Designing a nanobody against archaeal ribosomal protein eL31

This site on eL31, a protein of the large ribosomal subunit, poses a mixed chemical problem. Its strands display aromatic and aliphatic side chains, while acids and lysines lie close by. A binder must cover the nonpolar surface and still leave the charged groups with partners or access to water.

Target sequence: MATKEEKEFKEIVYTIPLRDLLRTPRTSRAPKAIKLIRAYVARHRKTDPANIWIDKEVNEFIWSRGIEHPPNKVILKVSWYEGEDLVGIYLPDE

Starting nanobody: QVQLQESGGGLVQAGGSLRLSCTTSGLTLRFYVLSWFRQAPGEEREFVGAIDWSDGSTDYADSVKGRFTISRDNAKNTFYLQMNSLKTEDTAVYYCAAIRKFLYTSGAEYYYWGQGTQVTVSS

Residues are numbered sequentially along each chain, without an antibody numbering scheme. Every structure and outcome here is computed, and none has been checked by experiment. Each mutant is made from the best design so far, the incumbent, and compared with it. Substitutions are always in the binder, and the starting nanobody is the first incumbent.

1. Q: What does F31M/F102L, in CDR1 and CDR3, do? A: It gives a much poorer predicted binder and is discarded. In the incumbent, Phe31 rests against target Lys77, Tyr90 and Asp93, while Phe102 covers a broad patch including target Trp53, Leu86, Gly88 and Tyr90. The mutant has no reliably modelled pose. Both new side chains remain nonpolar, so the loss of one or both flat rings may be the trouble.

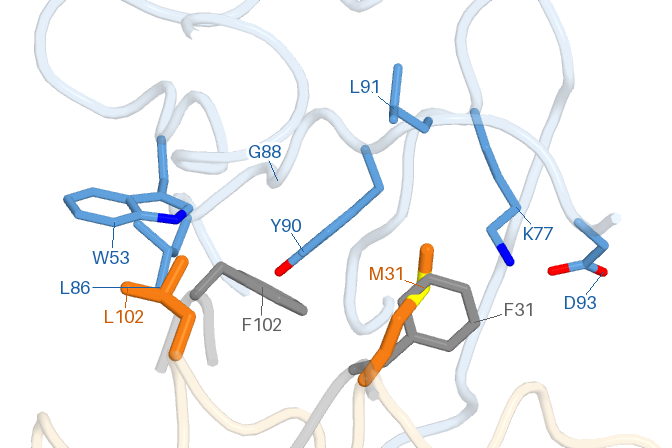
F31M/F102L near target Trp53, Lys77 and Tyr90, with old side chains gray, new ones orange and target residues blue. The close-ups each come from a single predicted structure, whose polar contacts are dashed; a bond that most other predictions lack is treated as absent in the text.

2. Q: How does R30H/K101F, in CDR1 and CDR3, fare? A: It is expected to reduce affinity sharply, so the incumbent stays. Binder Arg30 forms salt bridges with target Glu57 and Asp93, and binder Lys101 pairs with target Asp55 while lying against target Trp53 and Tyr90. The mutant's placement is uncertain, but phenylalanine and a mostly neutral histidine are unlikely to replace those charge pairs.

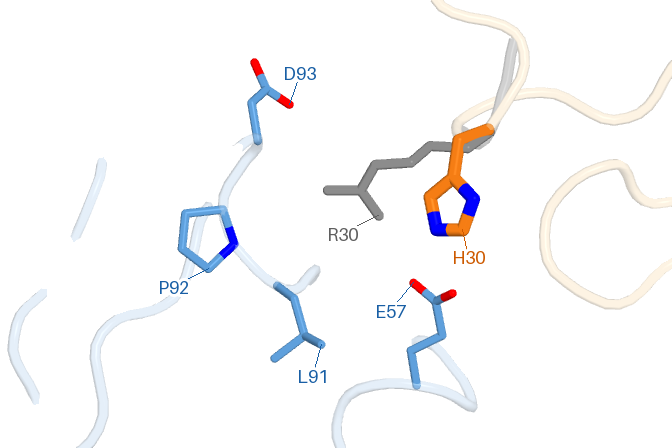
R30H overlaid on the incumbent's pose, near target Glu57, Pro92 and Asp93.

3. Q: What follows from R100V/F102I in CDR3? A: The mutant is a far poorer predicted binder and is dropped. Binder Arg100 normally leans on target Phe9, and Phe102 spreads across the strands. No dependable complex emerges. Short, beta-branched side chains may lack the reach or flat shape needed here, though either substitution could be responsible.

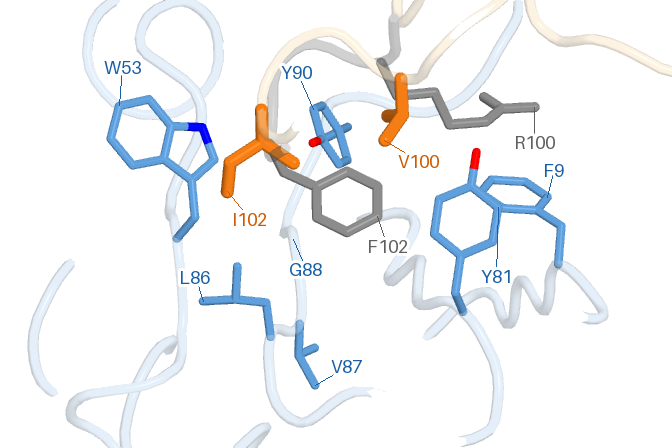
R100V/F102I near target Phe9, Trp53 and Tyr90.

4. Q: What is the effect of L103R/S106G in CDR3? A: A large reduction in affinity is expected, and neither substitution is kept. Binder Leu103 sits against target Tyr81 and Leu86, whereas Ser106 only grazes that leucine. The mutant cannot be placed with confidence. Arginine could bring an unwelcome charge to a nonpolar patch, and glycine could loosen the loop.

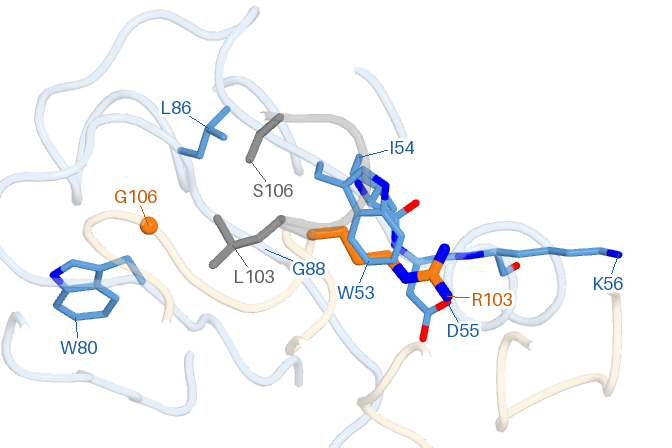
L103R/S106G overlaid on the incumbent's pose, near target Trp53, Asp55 and Leu86.

5. Q: How does R100H/E109D in CDR3 compare? A: It is a much poorer predicted binder, leaving the incumbent in place. Binder Glu109 has no lasting target contact, so suspicion falls on losing the arginine beside target Phe9. With no trustworthy pose, however, an effect of the shorter acid on loop shape cannot be excluded.

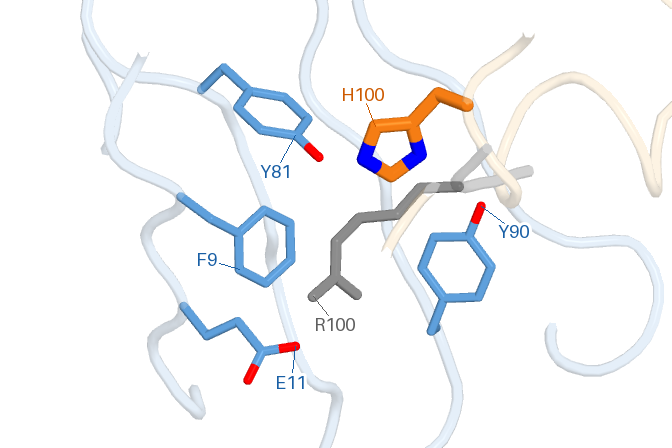
R100H near target Phe9, Glu11 and Tyr81.

6. Q: What happens with R100K/F102S in CDR3? A: Affinity is expected to fall steeply, and the mutant is set aside. Its binding mode is unresolved. Lysine preserves the positive charge near target Phe9, but serine can cover little of the surface around target Trp53 and Tyr90. The missing ring is a plausible cause, although the lysine is not tested separately.

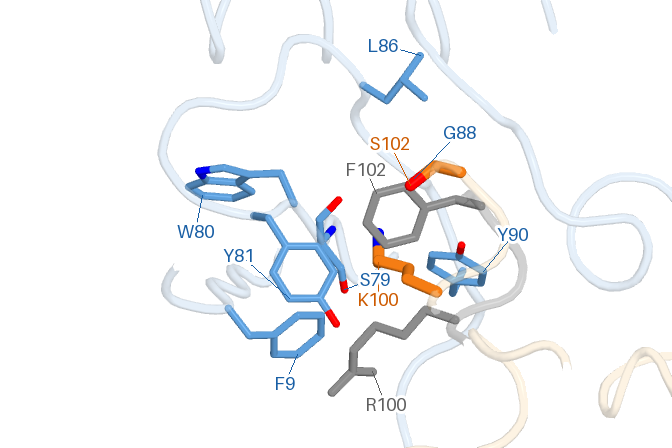
R100K/F102S near target Phe9, Tyr81 and Tyr90.

7. Q: What does R100H/K101R in CDR3 yield? A: A far poorer predicted binder results, with no credible pose, and the incumbent stands. Arginine at binder position 101 could still pair with target Asp55, but its broad tip may fit differently beside target Trp53 and Tyr90. The histidine also removes the arginine that meets target Phe9, so the blame cannot be divided.

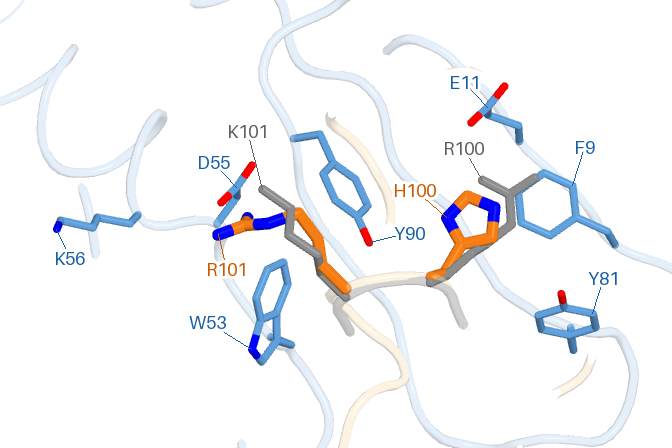
R100H/K101R overlaid on the incumbent's pose, near target Phe9, Trp53 and Asp55.

8. Q: What does S106Q in CDR3 do? A: It is expected to reduce affinity greatly and is discarded. Binder Ser106 merely brushes target Leu86, and the mutant has no reliable pose, so the contacts do not explain the result. Glutamine may crowd the loop or alter its shape.

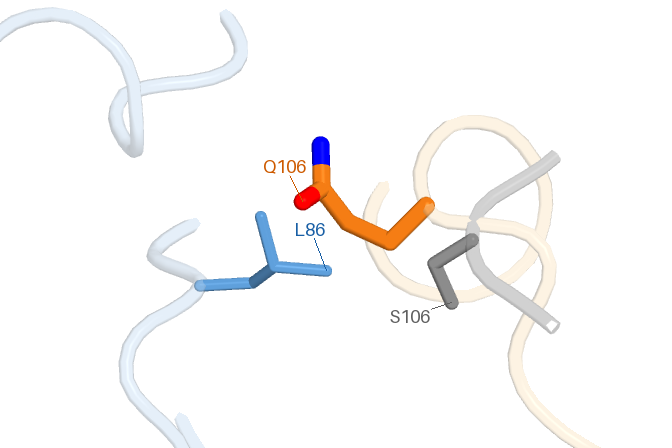
S106Q overlaid on the incumbent's pose, near target Leu86.

9. Q: How does R30W/Y110W, in CDR1 and CDR3, fare? A: It is a much poorer predicted binder and goes no further. Tryptophan cannot reproduce the salt bridges from binder Arg30 to target Glu57 and Asp93. Binder Tyr110 lies against target Lys7, Tyr81 and Glu84, hydrogen-bonding to the last, and a larger ring may fit badly there. Both explanations are tentative because the mutant's position is uncertain.

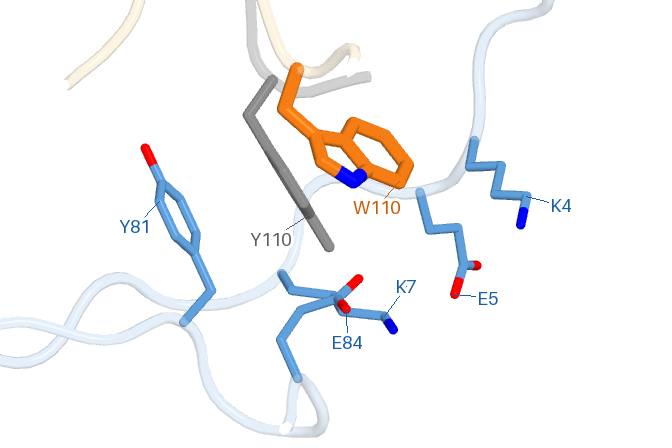
Y110W overlaid on the incumbent's pose, near target Lys7, Tyr81 and Glu84.

10. Q: What follows from F31H in CDR1? A: Predicted affinity is essentially unchanged, and Phe31 stays. Histidine keeps the contact with target Tyr90, gives up packing against target Lys77 and Asp93, and hydrogen-bonds to that aspartate instead. The polar gain seems to offset the lost packing.

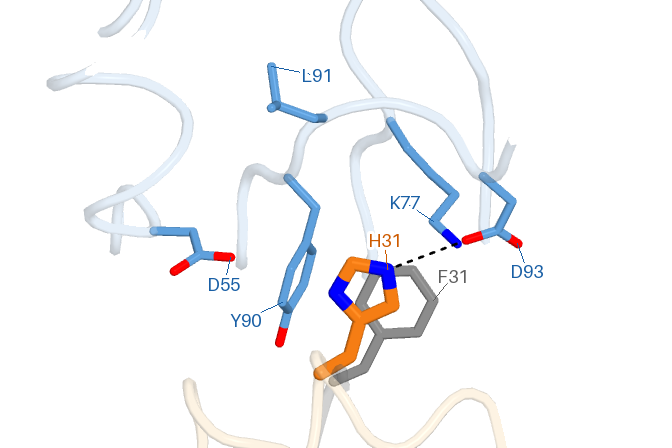
F31H near target Lys77, Tyr90 and Asp93.

11. Q: What is the effect of F31Y/F102Y, in CDR1 and CDR3? A: The mutant is a better predicted binder and becomes the incumbent. Binder Tyr31 retains phenylalanine's packing and adds hydrogen bonds to the backbone of target Leu91 and Asp93. Binder Tyr102 leaves target Trp80 and Tyr81 but keeps its backbone hydrogen bond to target Tyr90. Meanwhile binder Arg100 gains a salt bridge to target Glu11, a hydrogen bond to target Ser79 and packing on target Tyr90. The added polar links probably help, though neither tyrosine can take sole credit.

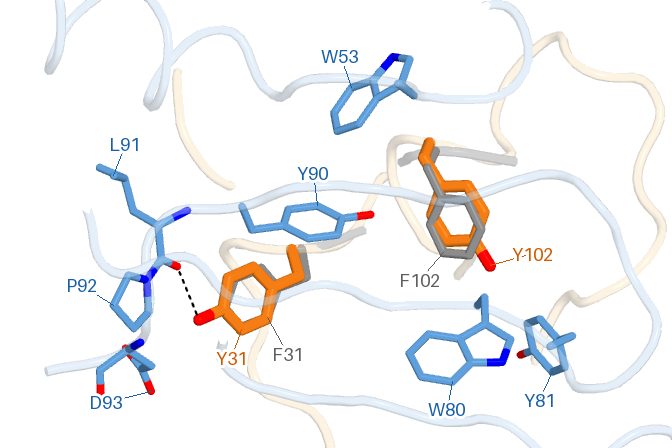
F31Y/F102Y near target Trp53, Tyr90, Leu91 and Asp93.

12. Q: How does Y102F/Y110F in CDR3 compare? A: It is expected to reduce affinity, so both tyrosines remain. Binder Phe102 regains target Trp80 and Tyr81, and Phe110 picks up target Lys7 but loses the hydrogen bond to target Glu84. Touching more residues evidently need not help. Either missing hydroxyl could account for the decline.

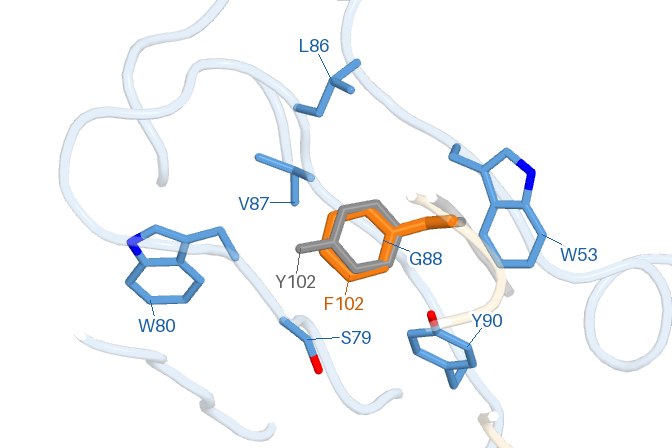
Y102F near target Trp53, Trp80 and Tyr90.

13. Q: What does R100H/K101R do in the present incumbent? A: It is a far poorer predicted binder, lacks a convincing pose and is dropped. Binder Arg100 now engages target Glu11 and Ser79 as well as Phe9 and Tyr90, a span that histidine probably cannot cover. The lysine substitution may also contribute, and the two tyrosines do not rescue the pair.

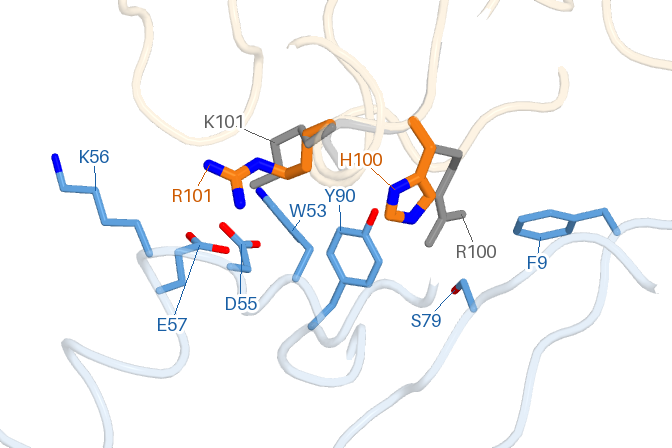
R100H/K101R overlaid on the incumbent's pose, near target Phe9, Asp55, Ser79 and Tyr90.

14. Q: What happens with Y102H in CDR3? A: It is expected to enhance affinity, and this mutant takes over as the incumbent. Histidine loses target Ser79 but still covers target Trp53, Leu86, Val87, Gly88 and Tyr90. It keeps the backbone hydrogen bond to Tyr90 and adds another bond to that residue. Binder Lys101 also gains a salt bridge to target Glu57, and binder Leu103 settles against target Leu86. A compact polar ring appears to preserve the flat contact while letting its neighbours fit better.

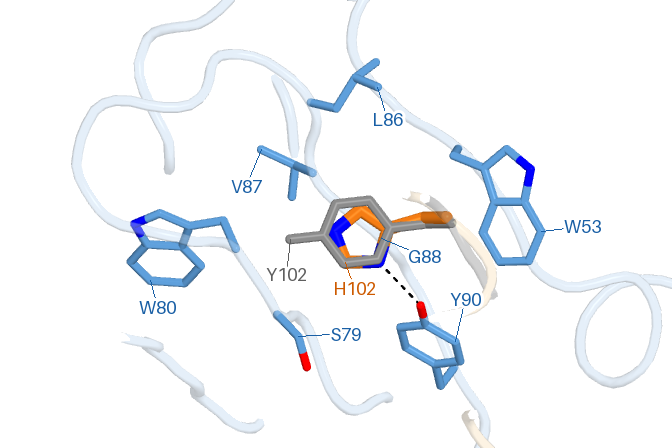
Y102H near target Trp53, Leu86, Gly88 and Tyr90.

15. Q: What does R30I/S54T, in CDR1 and CDR2, yield? A: The result is a poorer predicted binder, which is not kept. Binder Ile30 makes no persistent contact where arginine pairs with target Glu57. Binder Thr54 presses on that glutamate, which serine only skims, but offers no countercharge. Binder Lys101 also loses its bridge to Glu57, and binder Tyr31 its packing on target Asp93. Leaving the glutamate without these positive partners is a likely cost.

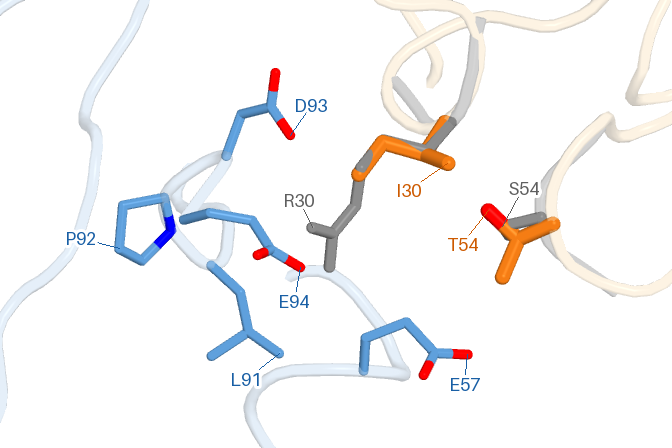
R30I/S54T near target Glu57, Pro92 and Asp93.

16. Q: How does Y110L/Y112R in CDR3 fare? A: It is a better predicted binder and is carried forward as the incumbent. Binder Leu110 meets the same target residues as the tyrosine, Lys7, Tyr81 and Glu84, where the hydrogen bond to Glu84 has already lapsed. Binder Arg112 has no steady contact, while the old tyrosine just brushes target Tyr81. Binder Arg100 now packs against Tyr81, perhaps because removing the rings makes room. The two substitutions cannot be credited separately.

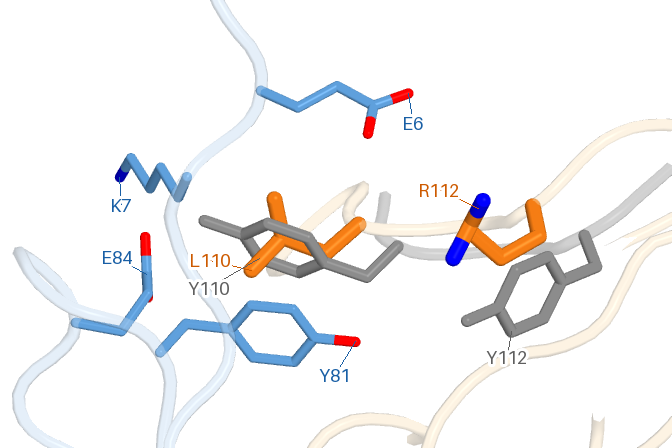
Y110L/Y112R near target Lys7, Tyr81 and Glu84.

17. Q: What follows from K101R/R112Y in CDR3? A: Affinity is expected to drop sharply, and the incumbent is retained. Binder Arg101 keeps target Trp53 and Asp55, but loses target Tyr90 and Glu57 and approaches the like charge of target Lys56. Binder Tyr112 gains packing on target Lys4 and a hydrogen bond to target Tyr81. New links from binder Asp52 and Ser54 to target Lys56, and from binder Arg100 to target Glu11, do not compensate. Arginine at 101 is the likelier culprit, since earlier incumbents tolerate Tyr112.

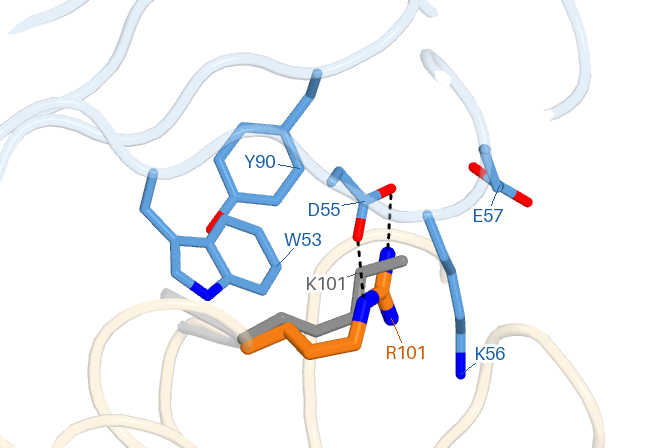
K101R near target Asp55, Lys56, Glu57 and Tyr90.

18. Q: What is the effect of Y31W/S54G, in CDR1 and CDR2? A: The mutant is a much poorer predicted binder and is discarded. Binder Trp31 packs on target Lys77, Tyr90 and Leu91 and hydrogen-bonds to target Asp93, but lacks tyrosine's bonds to the target backbone. Binder Gly54 loses serine's faint contact with target Glu57. Binder Lys101 also parts from Glu57, while binder Arg100 nears the positive charge of target Lys77. The bulkier ring, a looser CDR2 or both may shift the charge pairing.

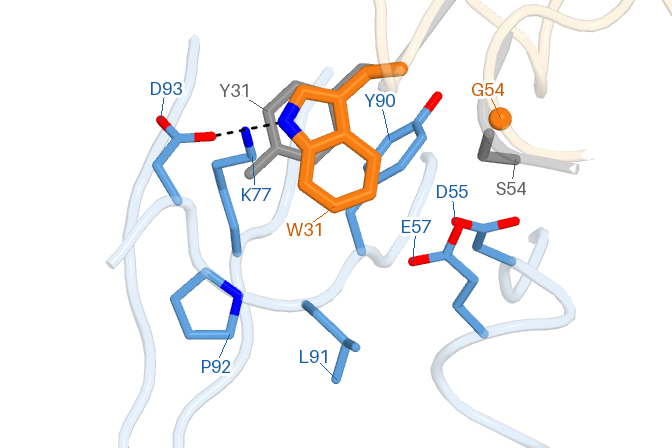
Y31W/S54G near target Glu57, Lys77, Tyr90 and Asp93.

19. Q: What does T28I in CDR1 do? A: It leaves predicted affinity about the same, so Thr28 stays. Both side chains rest against target Asp93, suggesting that this contact does not depend on threonine's hydroxyl.

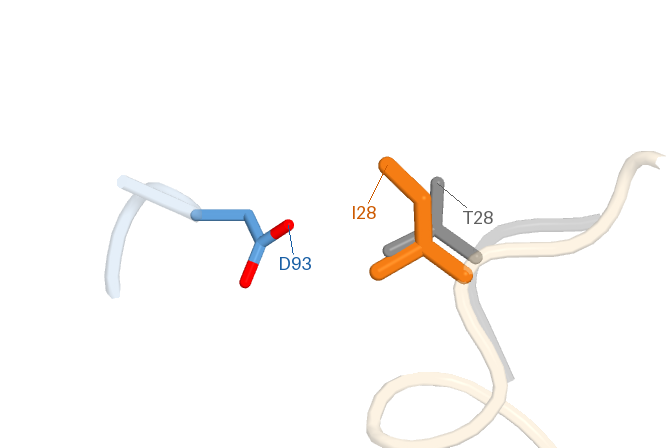
T28I near target Asp93.

The best design overall is the one from mutant 16, carrying F31Y/F102H/Y110L/Y112R relative to the start. It is a far better predicted binder than the starting nanobody, and its interface is modelled with confidence.

Final nanobody: QVQLQESGGGLVQAGGSLRLSCTTSGLTLRYYVLSWFRQAPGEEREFVGAIDWSDGSTDYADSVKGRFTISRDNAKNTFYLQMNSLKTEDTAVYYCAAIRKHLYTSGAELYRWGQGTQVTVSS

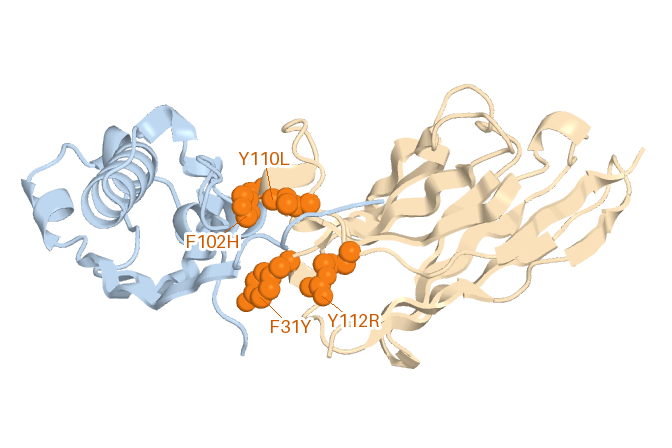
The whole final complex, with the target pale blue, the binder pale orange and the side chains that differ from the start as orange spheres.

The predictions favor a flat ring at binder position 102, over target Trp53 and the strand from Leu86 to Tyr90, with histidine the best of those tried. At binder position 31 they favor tyrosine, which combines packing on target Tyr90 with hydrogen bonds to the backbone of target Leu91 and Asp93. Around these rings they favor specific positive side chains: binder Arg30 for target Glu57 and Asp93, binder Lys101 for target Asp55 and Glu57, and binder Arg100 against target Phe9, Ser79, Tyr81 and Tyr90. Binder Asp55 supplies the opposite charge for target Lys56, though it is never varied. Binder Leu103 and Leu110 provide nonpolar contact around target Tyr81, the latter favored together with Arg112.

The predictions argue against non-aromatic residues at binder position 102, methionine or tryptophan at 31, a charge at 103, and replacing the basic residues at 30, 100 or 101, even with another base. All of those warnings come from paired substitutions and are provisional. The warning against glutamine at binder position 106 rests on a single substitution, and shows that even a residue with little target contact may need to stay small.